# Mutating a nanobody against a bacterial toxin

The target is a bacterial toxin, or possibly one domain of it: MEFEWDPVKSAANYKKHGVSFTEALELFGDPERIEVVLSYQEERRFAVVGMVRGKHWTAIITYREGRTRIISVRRSHPKEERAYDENL

The starting binder is a nanobody of 118 residues: QVQLQESGGGLVQAGGSLRLSCTTSGFTFLIQRLSWFRQAPGEEREFVGRILIDTDYIRYADSVKGRFTISRDNAKNTFYLQMNSLKTEDTAVYYCAAKLGSAFHNYWGQGTQVTVSS

Structure prediction before any mutation:
Amino acid sequence: MEFEWDPVKSAANYKKHGVSFTEALELFGDPERIEVVLSYQEERRFAVVGMVRGKHWTAIITYREGRTRIISVRRSHPKEERAYDENL
Amino acid sequence: QVQLQESGGGLVQAGGSLRLSCTTSGFTFLIQRLSWFRQAPGEEREFVGRILIDTDYIRYADSVKGRFTISRDNAKNTFYLQMNSLKTEDTAVYYCAAKLGSAFHNYWGQGTQVTVSS
Repeated sequence: MEFEWDPVKSAANYKKHGVSFTEALELFGDPERIEVVLSYQEERRFAVVGMVRGKHWTAIITYREGRTRIISVRRSHPKEERAYDENL
Repeated sequence: QVQLQESGGGLVQAGGSLRLSCTTSGFTFLIQRLSWFRQAPGEEREFVGRILIDTDYIRYADSVKGRFTISRDNAKNTFYLQMNSLKTEDTAVYYCAAKLGSAFHNYWGQGTQVTVSS
């Protein structure tokens, strides 16, 4: 799996949420992660819920030409946590 | 949307075997995961096993490893749980669940009762 992102957005994400996109790569190594489509526009966005350092995080991504583009990463909302936990 | 229907439950003696079936219909091409869960009276629902559709990777709960086997038949849109060496503690309602890429929540079947007598 190949990743890309805007480095300025990664730095802003760290300032806002306490995680950079590099640190968030752990989420994509979680075999129990769940992926849900957020929109059906031409460039589809997805929410990916998984574990980073023992906590639930949600990455917002899109797919571009075989690469996974990370748009933002935040703590999971309660609904997302429940959805992840119900599949354990 | 997707619909799931379990069958194959019943009464069996300890040490016996049962095979549960889950027939899926609707938007089945959106299914990413198929899972079995079970729930005994007065207890929380328990994960039993799951298959990831794109990889055929299967995971079992520790309590059933070596006794239960998951399989599927894509031509029949049917997902199976083969239960061998059944114990009284396997008594529960067994649920089939599907996780689609369209929603965070699972879609659930109605459940099928499995009762294991001594």

Residues are numbered sequentially along each chain, without an antibody numbering scheme. All structures and changes in binding described here are computed, and none is measured.

The target site has a hydrophobic strand surface, formed by Ile34, Val36, Ala47 and Val49, beside helical residues that include Lys79, Glu80, Ala83 and Tyr84. Glu35 and Val37 also lie in a strand, while loops supply Pro31, Glu32, Arg33, Glu86 and Leu88.

In the starting model, binder Arg33 in CDR1 and Arg50 and Arg59 in CDR2 all form salt bridges with target Glu32. In CDR3, Gly101 makes a backbone hydrogen bond with target Val37, and Phe104 rests on the hydrophobic surface. Each step mutates the best design so far, called the parent, and is judged against it.

Step 1. With asparagine in place of Arg59 in CDR2, computed binding goes down sharply. The arginine forms a salt bridge with target Glu32, whereas the variant cannot be placed reliably on the target. A short, neutral amide probably lacks both the reach and the charge to pair with this carboxylate. The parent is kept.

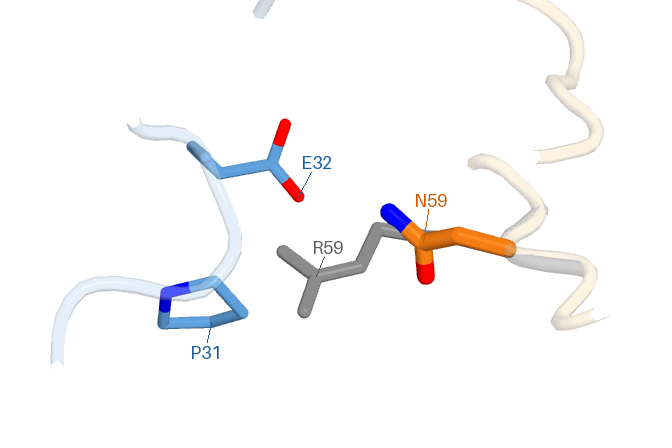
Asparagine (orange) in place of Arg59 (gray) near target Pro31 and Glu32 (blue), with the variant laid onto the parent's pose. These views use one predicted model apiece and draw its polar contacts as dashes; only those that persist from model to model count as bonds in the text.

Step 2. Leucine in place of Lys99 in CDR3 makes computed binding go up. The lysine only grazes target Ile34 and Asn87, while leucine packs against Ile34. Binder Arg33 also gains contact with Ile34, though it loses its salt bridge to target Glu32. A nonpolar side chain seems to suit this hydrophobic spot better than a charged one. The variant becomes the parent.

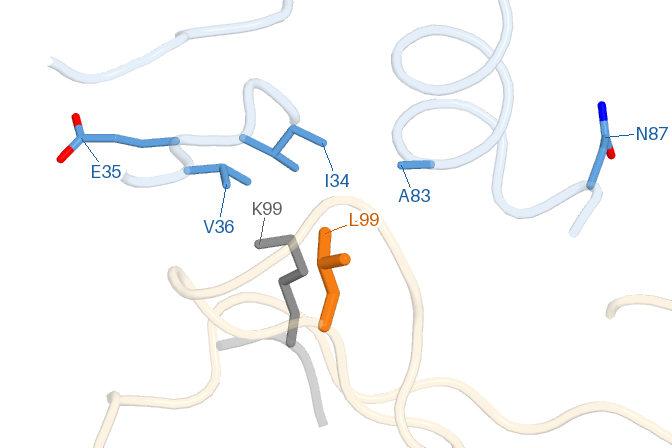
Leucine in place of Lys99, with target Ile34, Glu35, Val36, Ala83 and Asn87.

Step 3. Glutamine in place of the binder's Arg33 sends computed binding down steeply. In the parent, this CDR1 arginine hydrogen-bonds to the backbone of target Glu32, Ala83 and Tyr84, lies against Ile34 and Tyr84, and forms a salt bridge with Glu86. The variant has no dependable binding geometry and is dropped. Glutamine can donate hydrogen bonds, but presumably cannot sustain so broad a network.

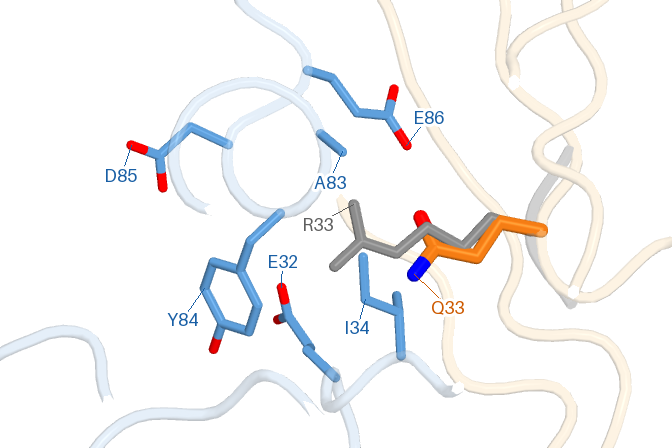
Glutamine in place of binder Arg33, laid onto the parent's pose near target Glu32, Ile34, Ala83, Tyr84 and Glu86.

Step 4. With histidine in place of Leu52 in CDR2, computed binding goes up. Both side chains lie against target Glu32, so the differences appear nearby. Binder Thr55 now touches target Pro31 and hydrogen-bonds to its backbone, and binder Arg33 trades its bond to the Glu32 backbone for packing against target Glu86. The compact, polar ring may help CDR2 settle on this loop. His52 is carried forward.

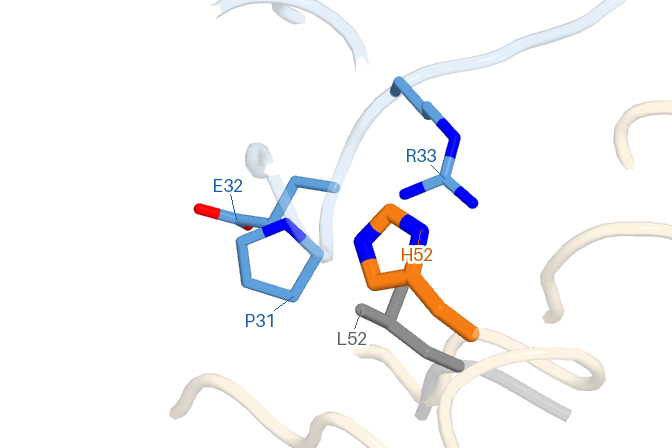
Histidine in place of Leu52, with target Pro31, Glu32 and Arg33.

Step 5. Serine in place of the binder's Arg33 takes computed binding far down. Serine makes no lasting contact, so the arginine's links to target Ile34, Ala83, Tyr84 and Glu86 vanish. Binder Ser35 and Arg50 also lose hold of Glu86, with Arg50 now touching target Asn87. The arginine therefore appears to organize its neighbors around Glu86, and it stays.

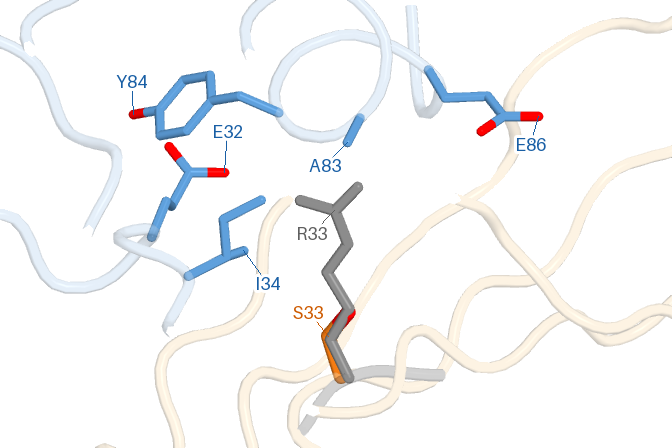
Serine in place of binder Arg33, with target Glu32, Ile34, Ala83, Tyr84 and Glu86.

Step 6. When lysine stands in place of Arg59, computed binding goes down. Lysine keeps the salt bridge with target Glu32 but loses the packing against it. Together with the larger loss for asparagine, this suggests that charge does part of the work and arginine's longer, flat-ended side chain adds to it. The parent is unchanged.

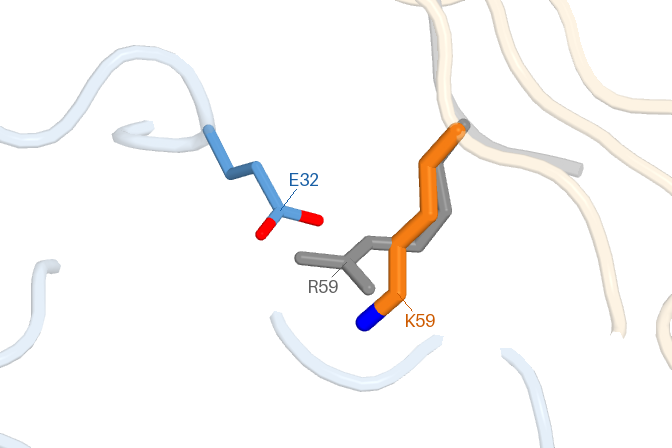
Lysine in place of Arg59, with target Glu32.

Step 7. Serine in place of Gly101 in CDR3 leaves computed binding about the same. The hydrogen bond to target Val37 persists. Because it joins backbone to backbone, it needs no particular side chain, and the small addition appears merely tolerated. The parent retains glycine.

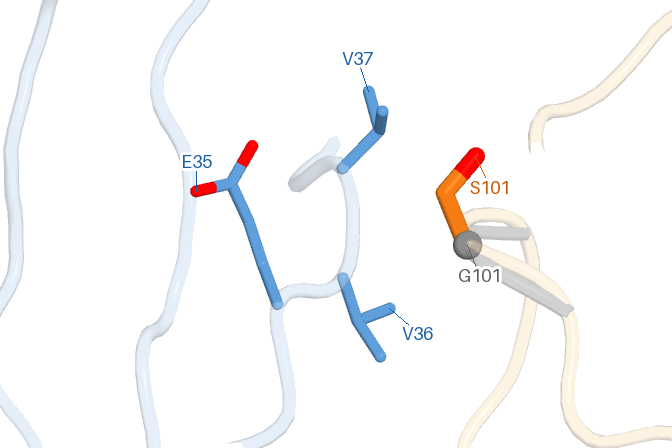
Serine in place of Gly101, with target Glu35, Val36 and Val37.

Step 8. With tyrosine in place of Ala103 in CDR3, computed binding goes down by a wide margin. Like alanine, tyrosine only brushes target Val36, and the neighboring binder Phe104 loses contact with target Ala47 and Val49. The added bulk probably shifts Phe104 on its hydrophobic seat. A regained bond from binder Arg33 to the target Glu32 backbone does not compensate, and alanine stays.

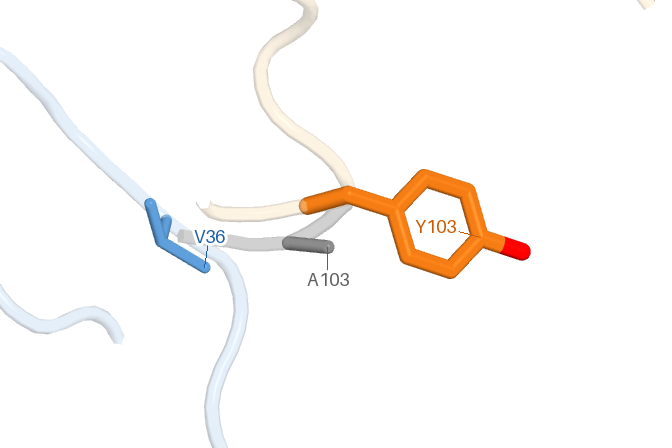
Tyrosine in place of Ala103, with target Val36.

Step 9. Two CDR3 mutations come together, asparagine in place of Leu100 and aspartate in place of Gly101, and computed binding goes down sharply. In the parent, Leu100 skims target Val36 and Gly101 bonds to the Val37 backbone. The variant yields no trustworthy pose and is discarded. Polar and charged groups may be costly beside these valines, but neither mutation can be blamed alone.

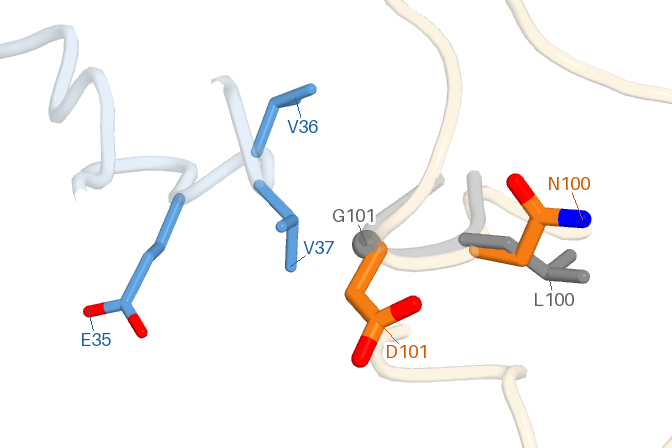
Asparagine in place of Leu100 and aspartate in place of Gly101, with target Glu35, Val36 and Val37.

Step 10. Serine in place of Gln32 in CDR1, combined with isoleucine in place of Gly101, drives computed binding far down. Binder Gln32 lies against target Glu35 and hydrogen-bonds to its backbone, whereas the shorter serine makes no stable contact. Ile101 keeps the backbone bond to target Val37. The lost glutamine contacts are a plausible cause, although a penalty from isoleucine cannot be excluded. Neither mutation is kept.

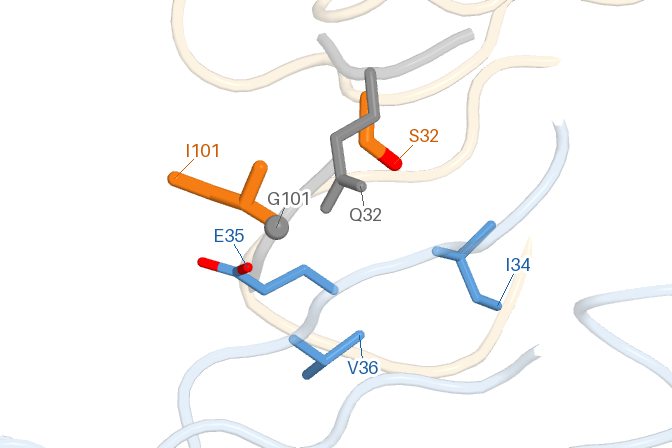
Serine in place of Gln32 and isoleucine in place of Gly101, with target Ile34, Glu35 and Val36.

Step 11. With lysine in place of the binder's Arg33, computed binding goes down steeply. Lysine bonds to the backbone of target Glu32 and Arg33, abandoning Ile34, Ala83, Tyr84 and Glu86. Binder Ser35 and Arg50 again lose Glu86, and new contacts from Arg50 to target Asn87 and from His52 to target Pro31 do not make up for it. Charge alone seems insufficient: the position probably needs arginine's guanidinium group, which donates hydrogen bonds in several directions. The parent stands.

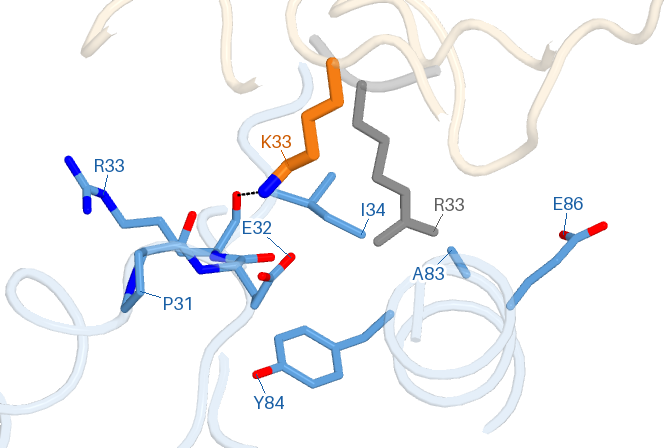
Lysine in place of binder Arg33, with target Pro31 to Ile34, Ala83, Tyr84 and Glu86.

Step 12. Tyrosine in place of Phe104 in CDR3 makes little difference to computed binding. The ring still meets target Val36, Lys79, Glu80 and Ala83, but no longer Ile34, Ala47 or Val49. Binder Arg33 meanwhile exchanges packing against target Glu86 for a bond to the Glu32 backbone. The contacts do not clearly explain why the losses cost so little. Phenylalanine remains.

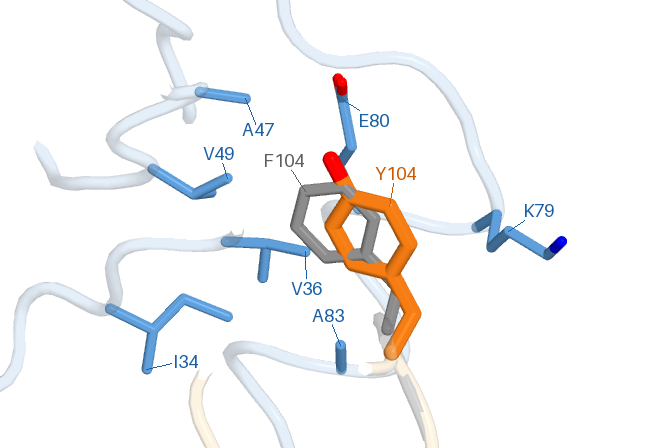
Tyrosine in place of Phe104, with target Ile34, Val36, Ala47, Val49, Lys79, Glu80 and Ala83.

Step 13. With isoleucine in place of Leu100, computed binding holds roughly level. Leucine has only a glancing contact with target Val36, and isoleucine has no consistent contact. Exchanging similar hydrophobic residues at the fringe of the interface apparently matters little, and the parent keeps leucine.

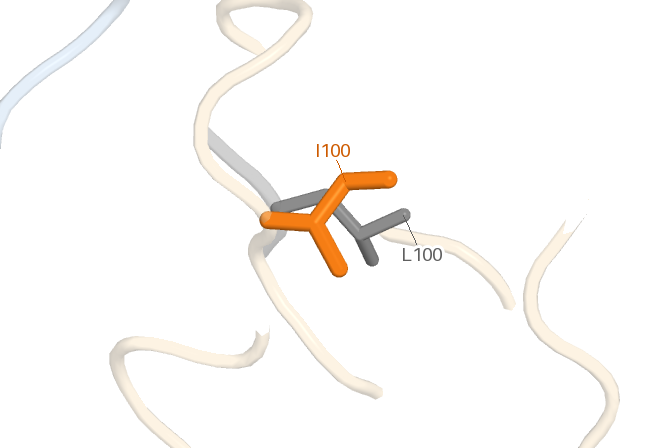
Isoleucine in place of Leu100, with no target residue near enough to be drawn.

Step 14. Glutamate in place of Tyr57 in CDR2 brings computed binding down sharply. The tyrosine ring covers target Pro31 and Glu32, while glutamate finds no stable partner. Binder Arg33 loses its backbone bonds to target Ala83 and Tyr84, bonding instead to target Glu32 and Arg33, and binder Gln32 stops packing against target Glu35. Losing the ring and adding negative charge near Glu32 probably both hurt. The variant is set aside.

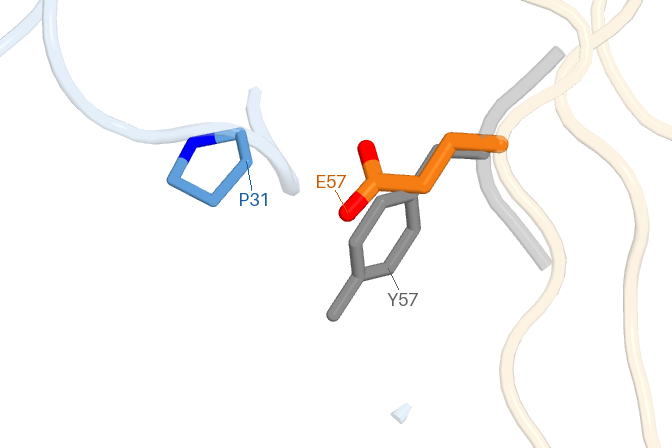
Glutamate in place of Tyr57 near target Pro31, with the parent laid onto the variant's pose.

Step 15. Arginine in place of Asp54 in CDR2 makes computed binding go up. The aspartate has no lasting contact, whereas the arginine packs against target Arg33 despite their like charges. Elsewhere, binder Arg50 gains a hydrogen bond to the target Asp85 backbone, and binder Asn106 gains one to target Glu86. Binder Gln32 shifts its packing from target Glu35 to Ile34, which binder Arg33 leaves. The new contacts, and a more positive binder facing an acidic site, may outweigh the local repulsion. This variant is the new parent.

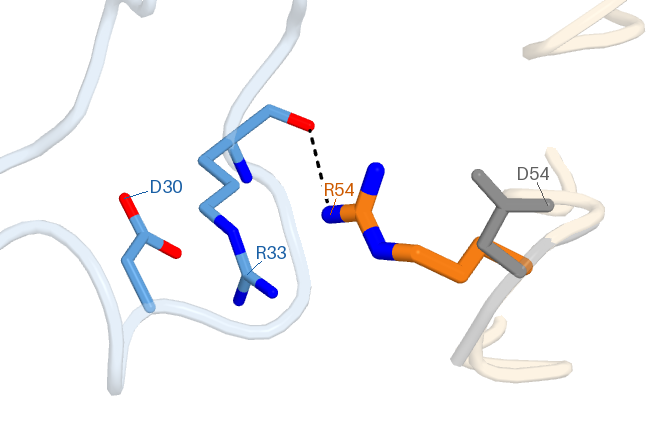
Arginine in place of Asp54, with target Asp30 and Arg33.

Step 16. With arginine in place of His52, computed binding goes down. Arginine still lies against target Glu32 and gains a salt bridge to it, but gives up histidine's bond to its backbone. Binder Thr55 also loses target Pro31, and binder Arg50 loses its bond to target Asp85. Fit against the loop seems to count for more here than another charge pair, so His52 stays.

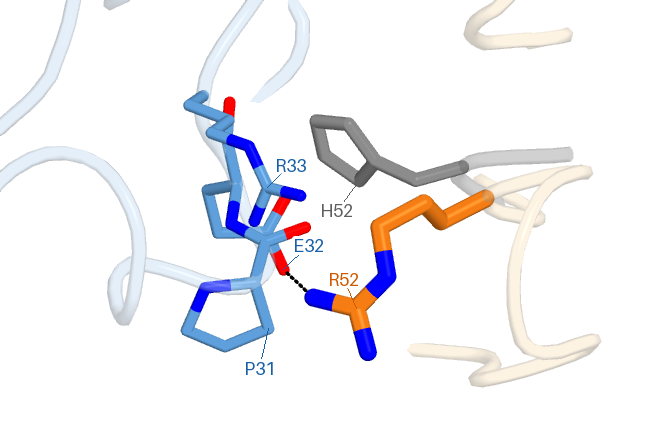
Arginine in place of His52, with target Pro31, Glu32 and Arg33.

Step 17. Phenylalanine in place of Tyr57 leaves computed binding essentially unchanged. Either ring covers target Pro31 and Glu32, and binder Arg59 adds packing against Glu32. Read alongside the glutamate variant, this suggests that the ring matters and the hydroxyl is dispensable. The parent keeps tyrosine.

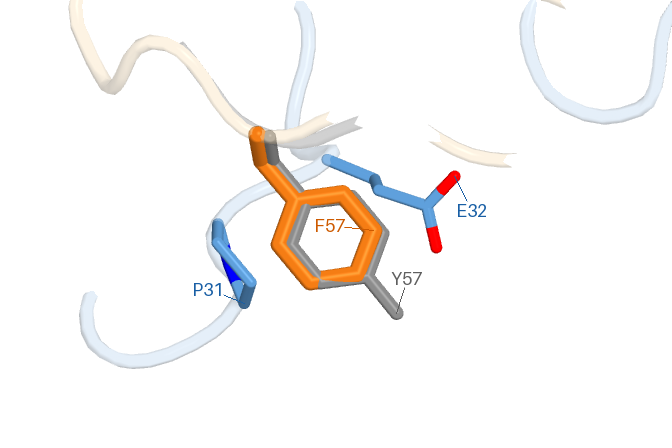
Phenylalanine in place of Tyr57, with target Pro31 and Glu32.

Step 18. When phenylalanine in place of Tyr57 is paired with threonine in place of Gly101, computed binding goes up. Phe57 preserves the packing against target Pro31 and Glu32, and Thr101 preserves the backbone bond to target Val37. Since phenylalanine alone is neutral in the same parent, the gain likely comes from threonine, by itself or in combination. The contacts do not show why, although threonine's preference for extended backbones could favor pairing with a strand. Both mutations are kept.

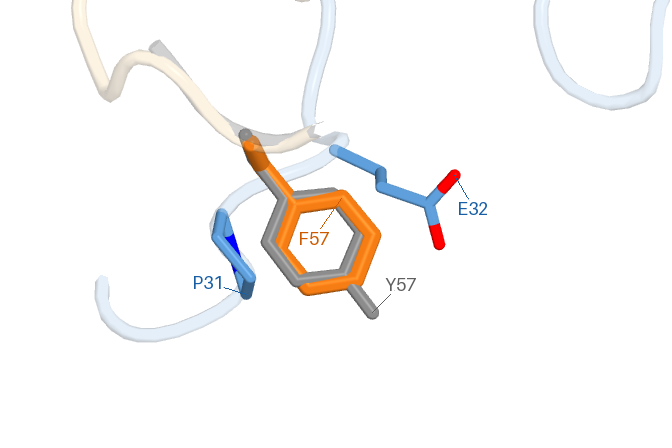
Phenylalanine in place of Tyr57 in the double variant, with target Pro31 and Glu32.

The design from step 18 is the best overall, with computed binding far above that of the start. It carries His52, Arg54, Phe57, Leu99 and Thr101, and its predicted interface is a confident one.

Its sequence is: QVQLQESGGGLVQAGGSLRLSCTTSGFTFLIQRLSWFRQAPGEEREFVGRIHIRTDFIRYADSVKGRFTISRDNAKNTFYLQMNSLKTEDTAVYYCAALLTSAFHNYWGQGTQVTVSS

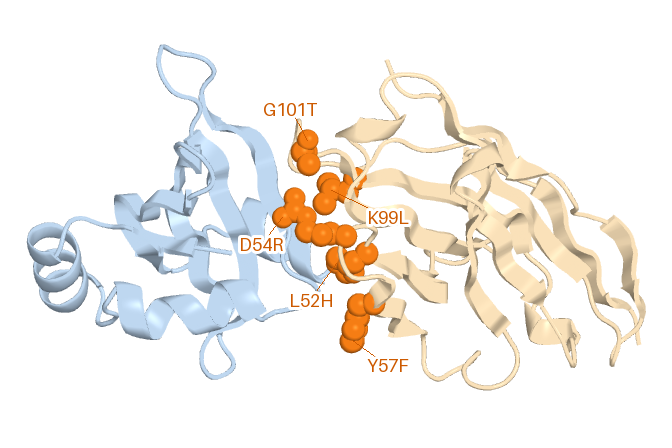
The final complex, with the target pale blue, the binder pale orange and the side chains that differ from the start as orange spheres.

Against this target, the predictions favor a binder that meets the acidic loops with arginine. Binder Arg33 links target Glu86 to the Ala83 and Tyr84 backbone, and glutamine, serine and lysine are all poor substitutes. Binder Arg59 pairs with target Glu32, and binder Arg50, never mutated here, bridges both glutamates. Arginine is also preferred to aspartate at binder position 54, where it reaches target Glu35 in the final model.

Around target Pro31 and Glu32, the models favor histidine at binder position 52 and an aromatic ring at 57. On the hydrophobic strands they favor leucine at 99 and phenylalanine or tyrosine at 104. Position 101 pairs with the backbone of target Val37, with threonine the likely preference, and binder Gln32 is probably worth keeping for its bond to target Glu35. The predictions argue against a bulky ring at 103, an acid at 57, asparagine and aspartate together at 100 and 101, and an extra salt bridge at 52 that comes at the expense of backbone hydrogen bonds.